# Antibody Fv mutants against UPF0235 protein AKJ40_00165

The target is UPF0235 protein AKJ40_00165 from candidate division MSBL1, possibly a single domain of it.

Target sequence: MLKQEDNGVVVNLKVIPNSQKFEIKDVNPWRKKLRISVSSSPEDGKANQELLDGLETVLGSKVDIVSGVKSREKQIVVRDVPIDEVIEKLGLRDFISDF

Starting Fv, numbered sequentially along each chain: VH: EVQLVESGGGLVQPGGSLRLSCAASGFTFSSRYMHWVRQAPGKGLEWVAYIHKGRSSTDYADSVKGRFTISADTSKNTAYLQMNSLRAEDTAVYYCSRMNIGPNGSVVIDYWGQGTLVTVSS VL: DIQMTQSPSSLSASVGDRVTITCRASQAIGDDLAWYQQKPGKAPKLLIYAASTLQSGVPSRFSGSGSGTDFTLTISSLQPEDFATYYCQSNYNGLTFGQGTKVEIK

The predicted pose of the binder on its target:
């Protein structure tokens, strides 16, 4: 779901377009995805741009799509932020904890 | 510290009803998957039901569907299992448990209550 | 649905023995497997998650290995407190427990 790599923290996502707002929703433990809603339609890359803008605002760092550009299931990378800080800034401590 | 305390077990006749409670402390349980897992005397562990209150998500094992209802009261940080139309095969220790999810997506039951015994017998 | 099959269902061993318990998944589950220990009259306790990662506070004589469909829990030198029942549990597409392996004193 989240993994520290050499080039940043890789995050597996499910994007829910056509929602009321950009929002980090929760985790799906069965599919191992972070769920994020966006208000944009999936057409013309609008959902992707809203996703990246929202994540970069929350994380304070560069975010790129690594795979799934045309899919609701995406992999993104967060640059220059440690994994524990990514978890905290995304508000995931209610769902994810250290073992 | 995380604590889970089950209550409501006892002796009941076949066809009867019981309601189990799981009082949680040390975390906000509405943002987590909470489970009931049971163990018949001398047998293995069997998952019964889960609830994620924040996602309004529940599910049940086939053996209890239509007879058991899982619910939660977030103001009391408490989960419930309403058990109706009880059968002898429902006799078990019922554990309340918390599912934890690691950053990589690993899923475990990291905290278990001590269990409450339900005996269904004439 | 994933089915988890443990072997053996029970075994007898002496203190100091090396004990090996296996768990087989009905389909590939990667490393989405946990091991639990349960002593009589007690709730289960997490030992190992992600197939091979020891939970905090678990003695190093416990180890886990495997991926895909075949998994192993090993106790390198059995201690008196290790006589218990052990369960594997899949977490790939839901919670499914193996039927358990009872480890008894010889």
């Amino acid at each position: 779901m989240l993994k520290q790599e050499d080039n940043g923290v890789v995050v597996n996502l499910k994007v829910i377009p056509n929602s009321q707002k950009f929002e980090i929703k929760d985790v799906n433990p069965w599919r191992k995805k972070l769920r994020i809603s966006v208000s944009s339609s999936p057409e013309d890359g609008k959902a992707n741009q809203e996703l990246l803008d929202g994540l970069e605002t929350v994380l304070g760092s560069k975010v790129d799509i690594v795979s799934g550009v045309k899919s609701r299931e995406k992999q993104i990378v967060v640059r220059d932020v440690p994994i524990d800080e990514v978890i905290e800034k995304l508000g995931l401590r209610d769902f994810i904890s250290d073992f | 510290e995380v604590q889970l305390v089950e209550s409501g077990g006892g002796l009941v006749q076949p066809g009867g009803s019981l309601r189990l409670s799981c009082a949680a402390s040390g975390f906000t349980f509405s943002s987590r998957y909470m489970h009931w897992v049971r163990q018949a005397p001398g047998k293995g562990l069997e998952w019964v039901a889960y609830i994620h209150k924040g996602r309004s998500s529940t599910d049940y094992a086939d053996s209890v569907k239509g007879r058991f209802t899982i619910s939660a009261d977030t103001s009391k940080n408490t989960a419930y299992l309403q058990m109706n139309s009880l059968r002898a095969e429902d006799t078990a220790v019922y554990y309340c448990s918390r599912m934890n999810i690691g950053p990589n997506g690993s899923v475990v039951i990291d905290y278990w209550g001590q269990g409450t015994l339900v005996t269904v017998s004439s | 649905d994933i089915q988890m099959t443990q072997s053996p269902s029970s075994l007898s061993a002496s203190v100091g023995d090396r004990v090996t318990i296996t768990c087989r998944a009905s389909q590939a589950i990667g490393d989405d497997l946990a091991w639990y220990q349960q002593k009589p009259g007690k709730a289960p306790k997490l030992l190992i998650y992600a197939a091979s990662t020891l939970q905090s506070g678990v003695p190093s004589r416990f180890s886990g290995s495997g991926s895909g469909t075949d998994f192993t829990l090993t106790i390198s030198s059995l201690q008196p407190e290790d006589f218990a029942t052990y369960y594997c549990q899949s977490n790939y597409n839901g919670l499914t427990f193996g039927q358990g392996t009872k480890v008894e004193i010889k």

All structures and binding outcomes here are computed predictions, with no measured affinities behind them.

## Heavy CDR3 and neighboring light-chain loops

The mutant heavy Ile101Ser + Pro103Met comes out far behind the parent, initially the starting Fv, in the prediction. In the parent, these CDR3 residues form backbone hydrogen bonds with target Ser97 and Leu2, while their side chains meet target Pro29, Ile87 and Ile96. The mutant cannot be placed reliably, and the two mutations' effects cannot be separated.

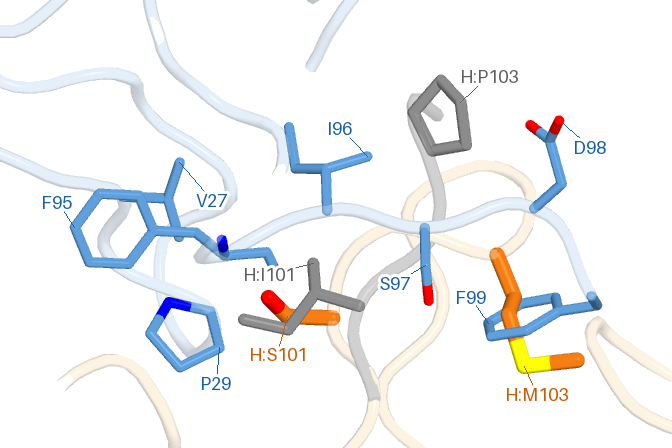
Heavy Ile101Ser + Pro103Met overlaid on the parent's pose near target Pro29, Ile96 and Ser97, with old side chains gray, new ones orange and target residues blue. These views use one predicted model apiece and draw its polar contacts as dashes; some don't hold up in repeat predictions, and the text doesn't count them.

Heavy Gly105Asp also falls far behind in the prediction. The glycine hydrogen-bonds to target Lys32 through its backbone, whereas the mutant has no dependable binding geometry. Although aspartate could complement lysine's charge, this position may need glycine's small size or backbone freedom.

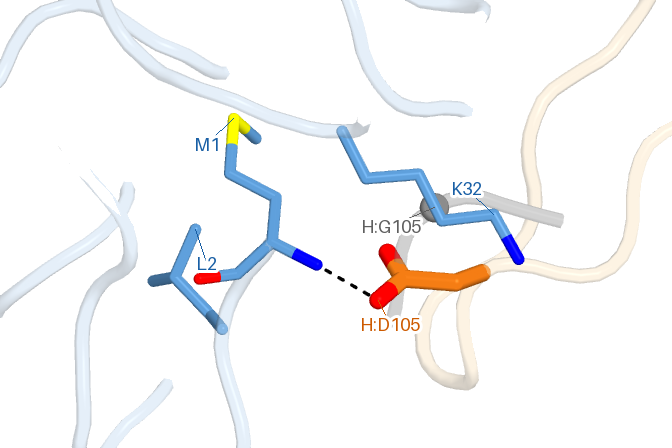
Heavy Gly105Asp with target Met1, Leu2 and Lys32.

For light Asp32Glu, the prediction is again far behind the parent. This CDR1 aspartate forms a salt bridge with target Lys32, and with glutamate the complex becomes uncertain. The charge is unchanged, which suggests that side-chain length matters.

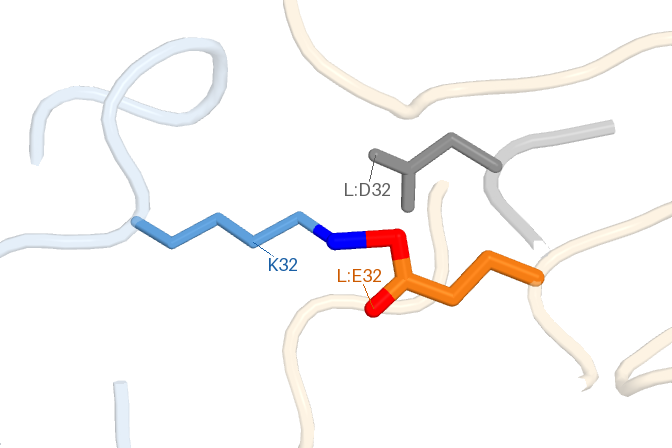
Light Asp32Glu with target Lys32.

Heavy Gly105Glu + Val108Ile comes out far behind as well. The parent's contacts with target Lys32 and Phe99, respectively, give way to an unresolved binding mode. This fits a preference for glycine at heavy 105, though the isoleucine may contribute and only acidic replacements are tested there.

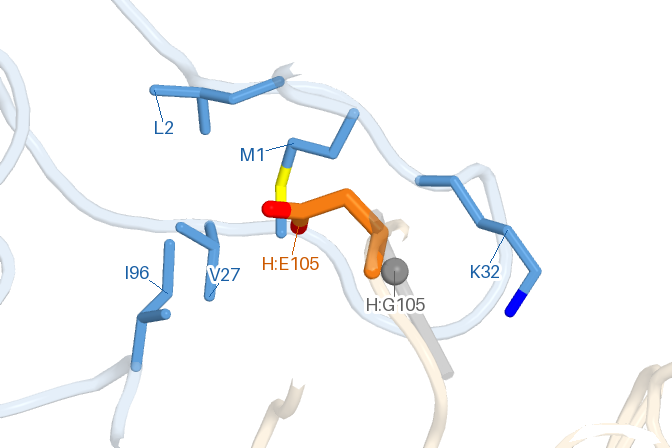
Heavy Gly105Glu overlaid on the parent's pose near target Met1, Leu2 and Lys32.

Heavy Asn100Leu comes out ahead in the prediction and becomes the parent. Asparagine hydrogen-bonds to target Ser97 and touches Phe99; leucine gives up the bond but rests against both residues. Heavy Tyr33, Trp47 and Tyr50 also gain contacts with target Phe95, Trp30 and Pro29, respectively. A nonpolar side chain plausibly suits the neighboring phenyl ring and helps the Fv settle more closely.

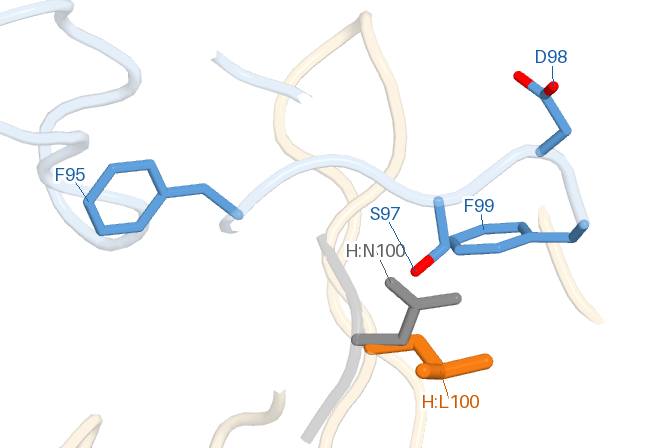
Heavy Asn100Leu with target Phe95, Ser97 and Phe99.

With heavy Pro103Arg, the prediction is about level, and the parent stays. Arginine keeps the backbone bond to target Leu2 and the contact with Ile87, and adds salt bridges to target Asp84 and Asp98. However, it loses target Ile96 and approaches the like-charged Arg93, so gains and costs may cancel.

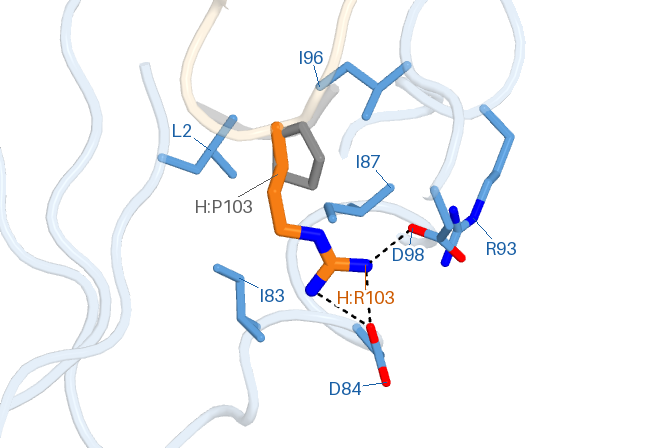
Heavy Pro103Arg with target Leu2, Asp84, Ile87, Arg93 and Asp98.

Heavy Ser106Phe + light Asn91Tyr lands far behind in the prediction. The phenylalanine makes fuller contact with target Phe99 than serine does. In light CDR3, however, tyrosine loses the asparagine's hydrogen bond to the target Pro29 backbone and only grazes Trp30. That loss may outweigh the new aromatic contact, but neither mutation is tested alone.

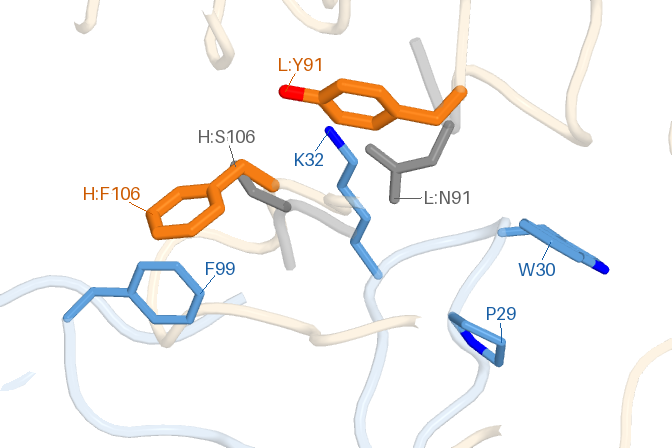
Light Asn91Tyr + heavy Ser106Phe with target Pro29, Trp30, Lys32 and Phe99.

The prediction puts heavy Arg32Lys + Pro103Arg + Val107Ile ahead, and all three mutations are carried forward. Heavy Arg103 again pairs with target Asp84 and Asp98, while the larger Ile107 turns marginal contacts with target Pro29 and Trp30 into closer packing. Heavy Lys32 remains peripheral, no longer brushing target Arg93 or Asp94. Elsewhere, heavy His35 reaches target Trp30. Since Pro103Arg alone is level, the gain presumably involves the other mutations or the combination.

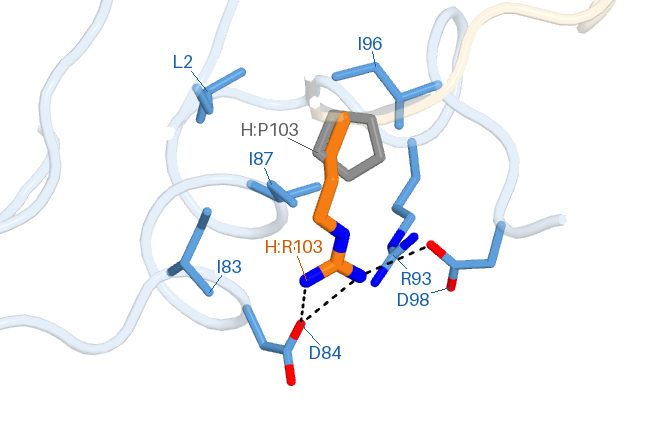
Heavy Pro103Arg with target Leu2, Asp84, Ile87, Arg93 and Asp98.

## The surroundings of target Trp30

Heavy Ile107Met + light Asn93Tyr comes out far behind this new parent. Methionine preserves the contacts with target Pro29 and Trp30, and tyrosine lies against target Arg31, which asparagine only skims. Nearby, light Asn91 loses target Trp30 and light Tyr92 loses its packing against Arg31. The added bulk may unsettle light CDR3, although the responsible mutation is not isolated.

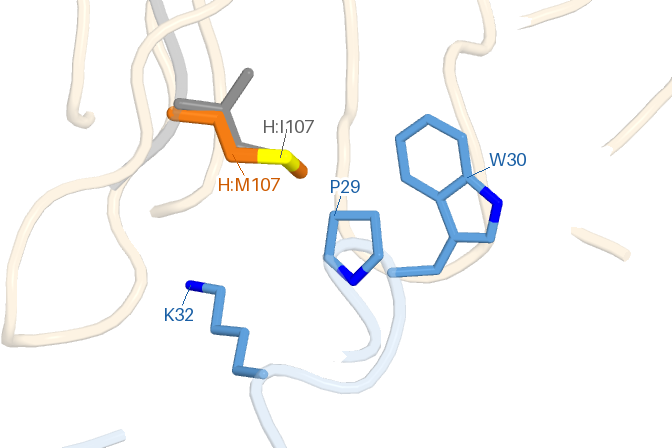
Heavy Ile107Met with target Pro29, Trp30 and Lys32.

Heavy Ser57Leu + Asp59Glu, both in CDR2, draws roughly level in the prediction and is not retained. Leucine cannot make the serine's hydrogen bond to target Asp26, but glutamate maintains the aspartate's bond to target Trp30. The serine's bond thus appears dispensable, and either acid seems able to serve the tryptophan in this setting.

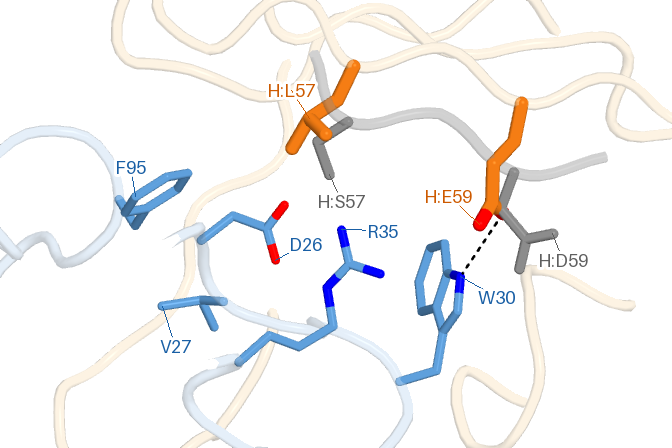
Heavy Ser57Leu + Asp59Glu with target Asp26, Trp30 and Phe95.

Far behind in the prediction is heavy Val108Thr + light Tyr92Ile. Threonine still touches target Phe99, but isoleucine loses the tyrosine's packing and hydrogen bonds with target Arg31. Heavy Asp59 also stops hydrogen-bonding to target Trp30. These losses suggest that the large, polar aromatic helps position the Fv, though a cost from threonine cannot be excluded.

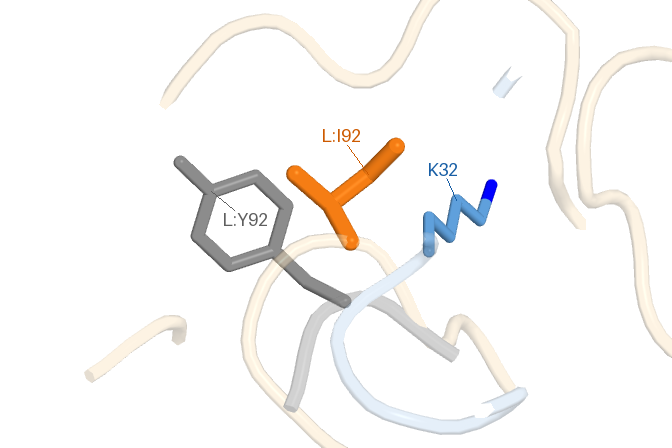
Light Tyr92Ile with target Lys32, the parent overlaid on the mutant's pose.

Light Leu95Thr comes out behind the parent. Both side chains touch target Trp30, but in the mutant heavy His35 loses that residue and heavy Ser57 no longer lies against target Asp26. The smaller, more polar threonine probably makes a poorer wall for the indole ring.

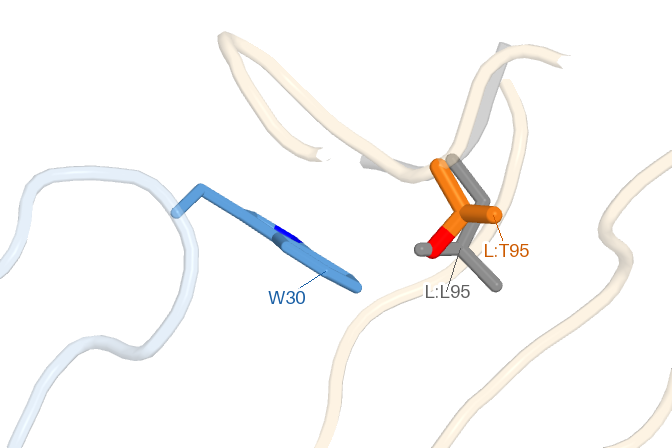
Light Leu95Thr with target Trp30.

Heavy Asp59Trp + light Gly94Val trails far behind in the prediction. The new tryptophan loses the aspartate's hydrogen bond to target Trp30, and valine, like glycine, makes only a glancing contact there. Heavy Tyr33 and His35 also lose target Pro29 and Trp30, respectively. The pair seems to add bulk without improving the fit, at the expense of a hydrogen-bond acceptor.

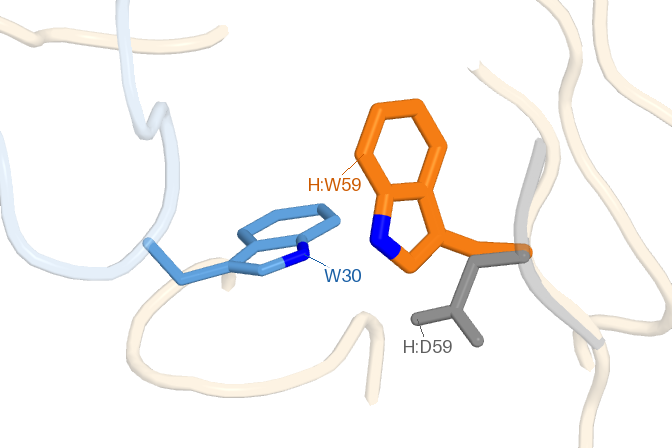
Heavy Asp59Trp with target Trp30, the parent overlaid on the mutant's pose.

The mutant combining heavy Tyr33Asp + light Asn91Val + light Leu95Phe is also predicted far behind. In the parent, heavy Tyr33 hydrogen-bonds to the target Val27 backbone and covers Pro29 and Phe95; aspartate makes no lasting contact. Valine loses the asparagine's contact with target Trp30, while phenylalanine keeps the leucine's. Removing the tyrosine ring from a nonpolar patch is a plausible cost, but is confounded with the light-chain changes.

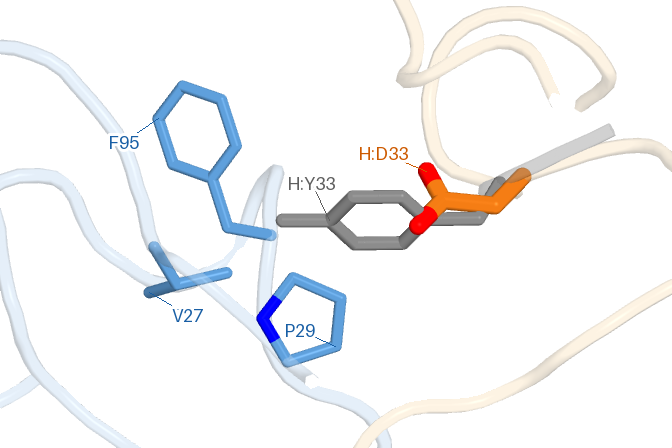
Heavy Tyr33Asp with target Val27, Pro29 and Phe95.

## Heavy-chain loops near target Asp94 and Phe95

Heavy Ser31Thr + Gly54Lys moves ahead in the prediction and becomes the parent. Threonine, in CDR1, makes firmer contact with target Asp94 than serine does. Lysine, in CDR2, forms a salt bridge to the same aspartate from a previously unengaged position. Heavy Arg55 also comes to lie against it, while heavy Ile107 loses target Pro29 and Trp30. Surrounding the acid with complementary groups likely helps, though neither mutation can be credited alone.

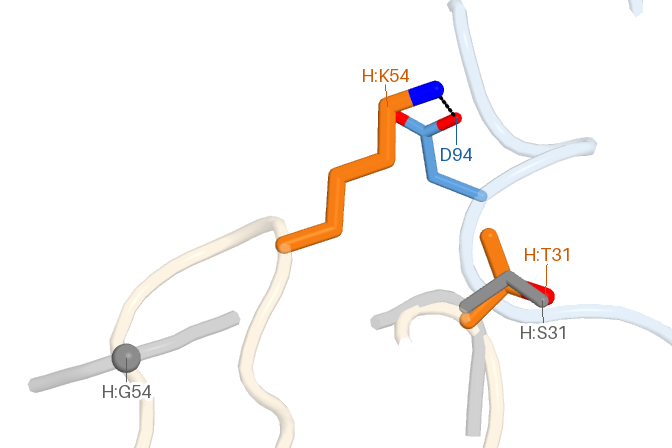
Heavy Ser31Thr + Gly54Lys with target Asp94.

Heavy Ser30Arg + Tyr33Phe + Gly102Leu comes out behind. Position 30 stays clear of the target with either side chain. Phenylalanine keeps the ring contacts with target Pro29 and Phe95 but lacks the hydroxyl to bond with Val27. Leucine reaches target Phe99, while light Tyr49 loses it. The missing hydrogen bond or the reduced flexibility of CDR3 could account for the decline.

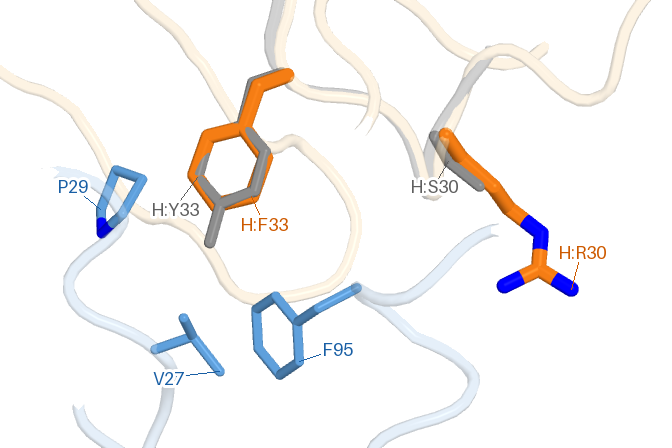
Heavy Tyr33Phe + Ser30Arg with target Val27, Pro29 and Phe95.

The prediction places heavy Tyr33Val + Arg55Tyr + Ile101Asn far behind. Valine loses the bond to target Val27 and scarcely reaches Pro29 or Phe95. Tyrosine at heavy 55 touches target Asp26 and Phe95 but forfeits the arginine's salt bridge to Asp94 and its bonds to the Lys25 and Gly91 backbones. Asparagine keeps the backbone bond to target Ser97 but trades Pro29 for Phe95. Both charge pairing and nonpolar coverage diminish, and either could matter.

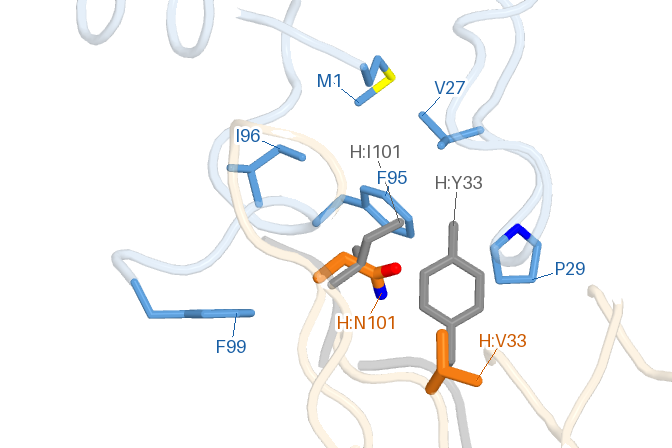
Heavy Ile101Asn + Tyr33Val with target Val27, Pro29 and Phe95.

Heavy His52Trp + Asp59Asn + Arg103Pro likewise comes out far behind the parent. Tryptophan retains target Phe95 but loses the histidine's hydrogen bond to the Asp94 backbone. Asparagine disengages from target Trp30, and proline gives up the salt bridges to target Asp84 and Asp98. Heavy Tyr33 also loses target Val27 and Phe95. Because proline and arginine are about level in an earlier parent, the CDR2 mutations are the likelier cause.

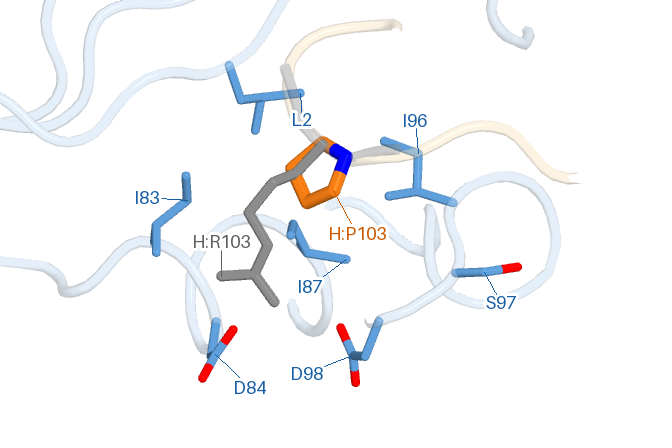
Heavy Arg103Pro with target Leu2, Asp84, Ile87 and Asp98.

## The complete interface

The best design overall carries heavy Ser31Thr + Arg32Lys + Gly54Lys + Asn100Leu + Pro103Arg + Val107Ile, with the light chain unchanged. It comes out far ahead of the starting Fv in the prediction, and its interface is modelled with confidence.

Final Fv: VH: EVQLVESGGGLVQPGGSLRLSCAASGFTFSTKYMHWVRQAPGKGLEWVAYIHKKRSSTDYADSVKGRFTISADTSKNTAYLQMNSLRAEDTAVYYCSRMLIGRNGSIVIDYWGQGTLVTVSS VL: DIQMTQSPSSLSASVGDRVTITCRASQAIGDDLAWYQQKPGKAPKLLIYAASTLQSGVPSRFSGSGSGTDFTLTISSLQPEDFATYYCQSNYNGLTFGQGTKVEIK

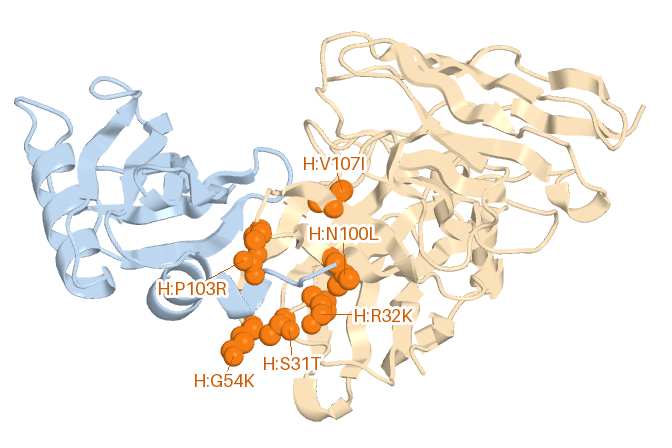
The final complex, with the target pale blue, the Fv pale orange and side chains that differ from the start shown as orange spheres.

The predictions favor a close enclosure of target Pro29 and Trp30. Heavy Tyr33, His35, Trp47, Tyr50, Met99 and Ile101 line it, together with light Asn91 and Leu95, and an acid at heavy 59 hydrogen-bonds to the tryptophan. Tyrosine appears well suited to heavy 33, offering both a ring and a hydroxyl, although its replacements all come with other mutations.

At target Phe99, the predictions favor nonpolar leucine at heavy 100, the clearest gain from a single mutation. Charged target residues appear to want partners of suitable charge and reach: heavy Lys54 and Arg55 for Asp94, with Thr31 and His52 alongside, and light Asp32 for Lys32. Light Tyr92 supplies packing and hydrogen bonding to target Arg31. Heavy CDR3 makes backbone bonds to target Met1, Leu2 and Ser97, and accepts proline or arginine at 103, where salt bridges alone bring no predicted advantage.

The changes most clearly disfavored are an acid in place of heavy Gly105, a longer acid at light 32 and the smaller, polar threonine at light 95. With less certainty, the predictions also argue against bulky replacements at light 91 and 93 or heavy 52 and 59, and against giving up the tyrosines at heavy 33 and light 92.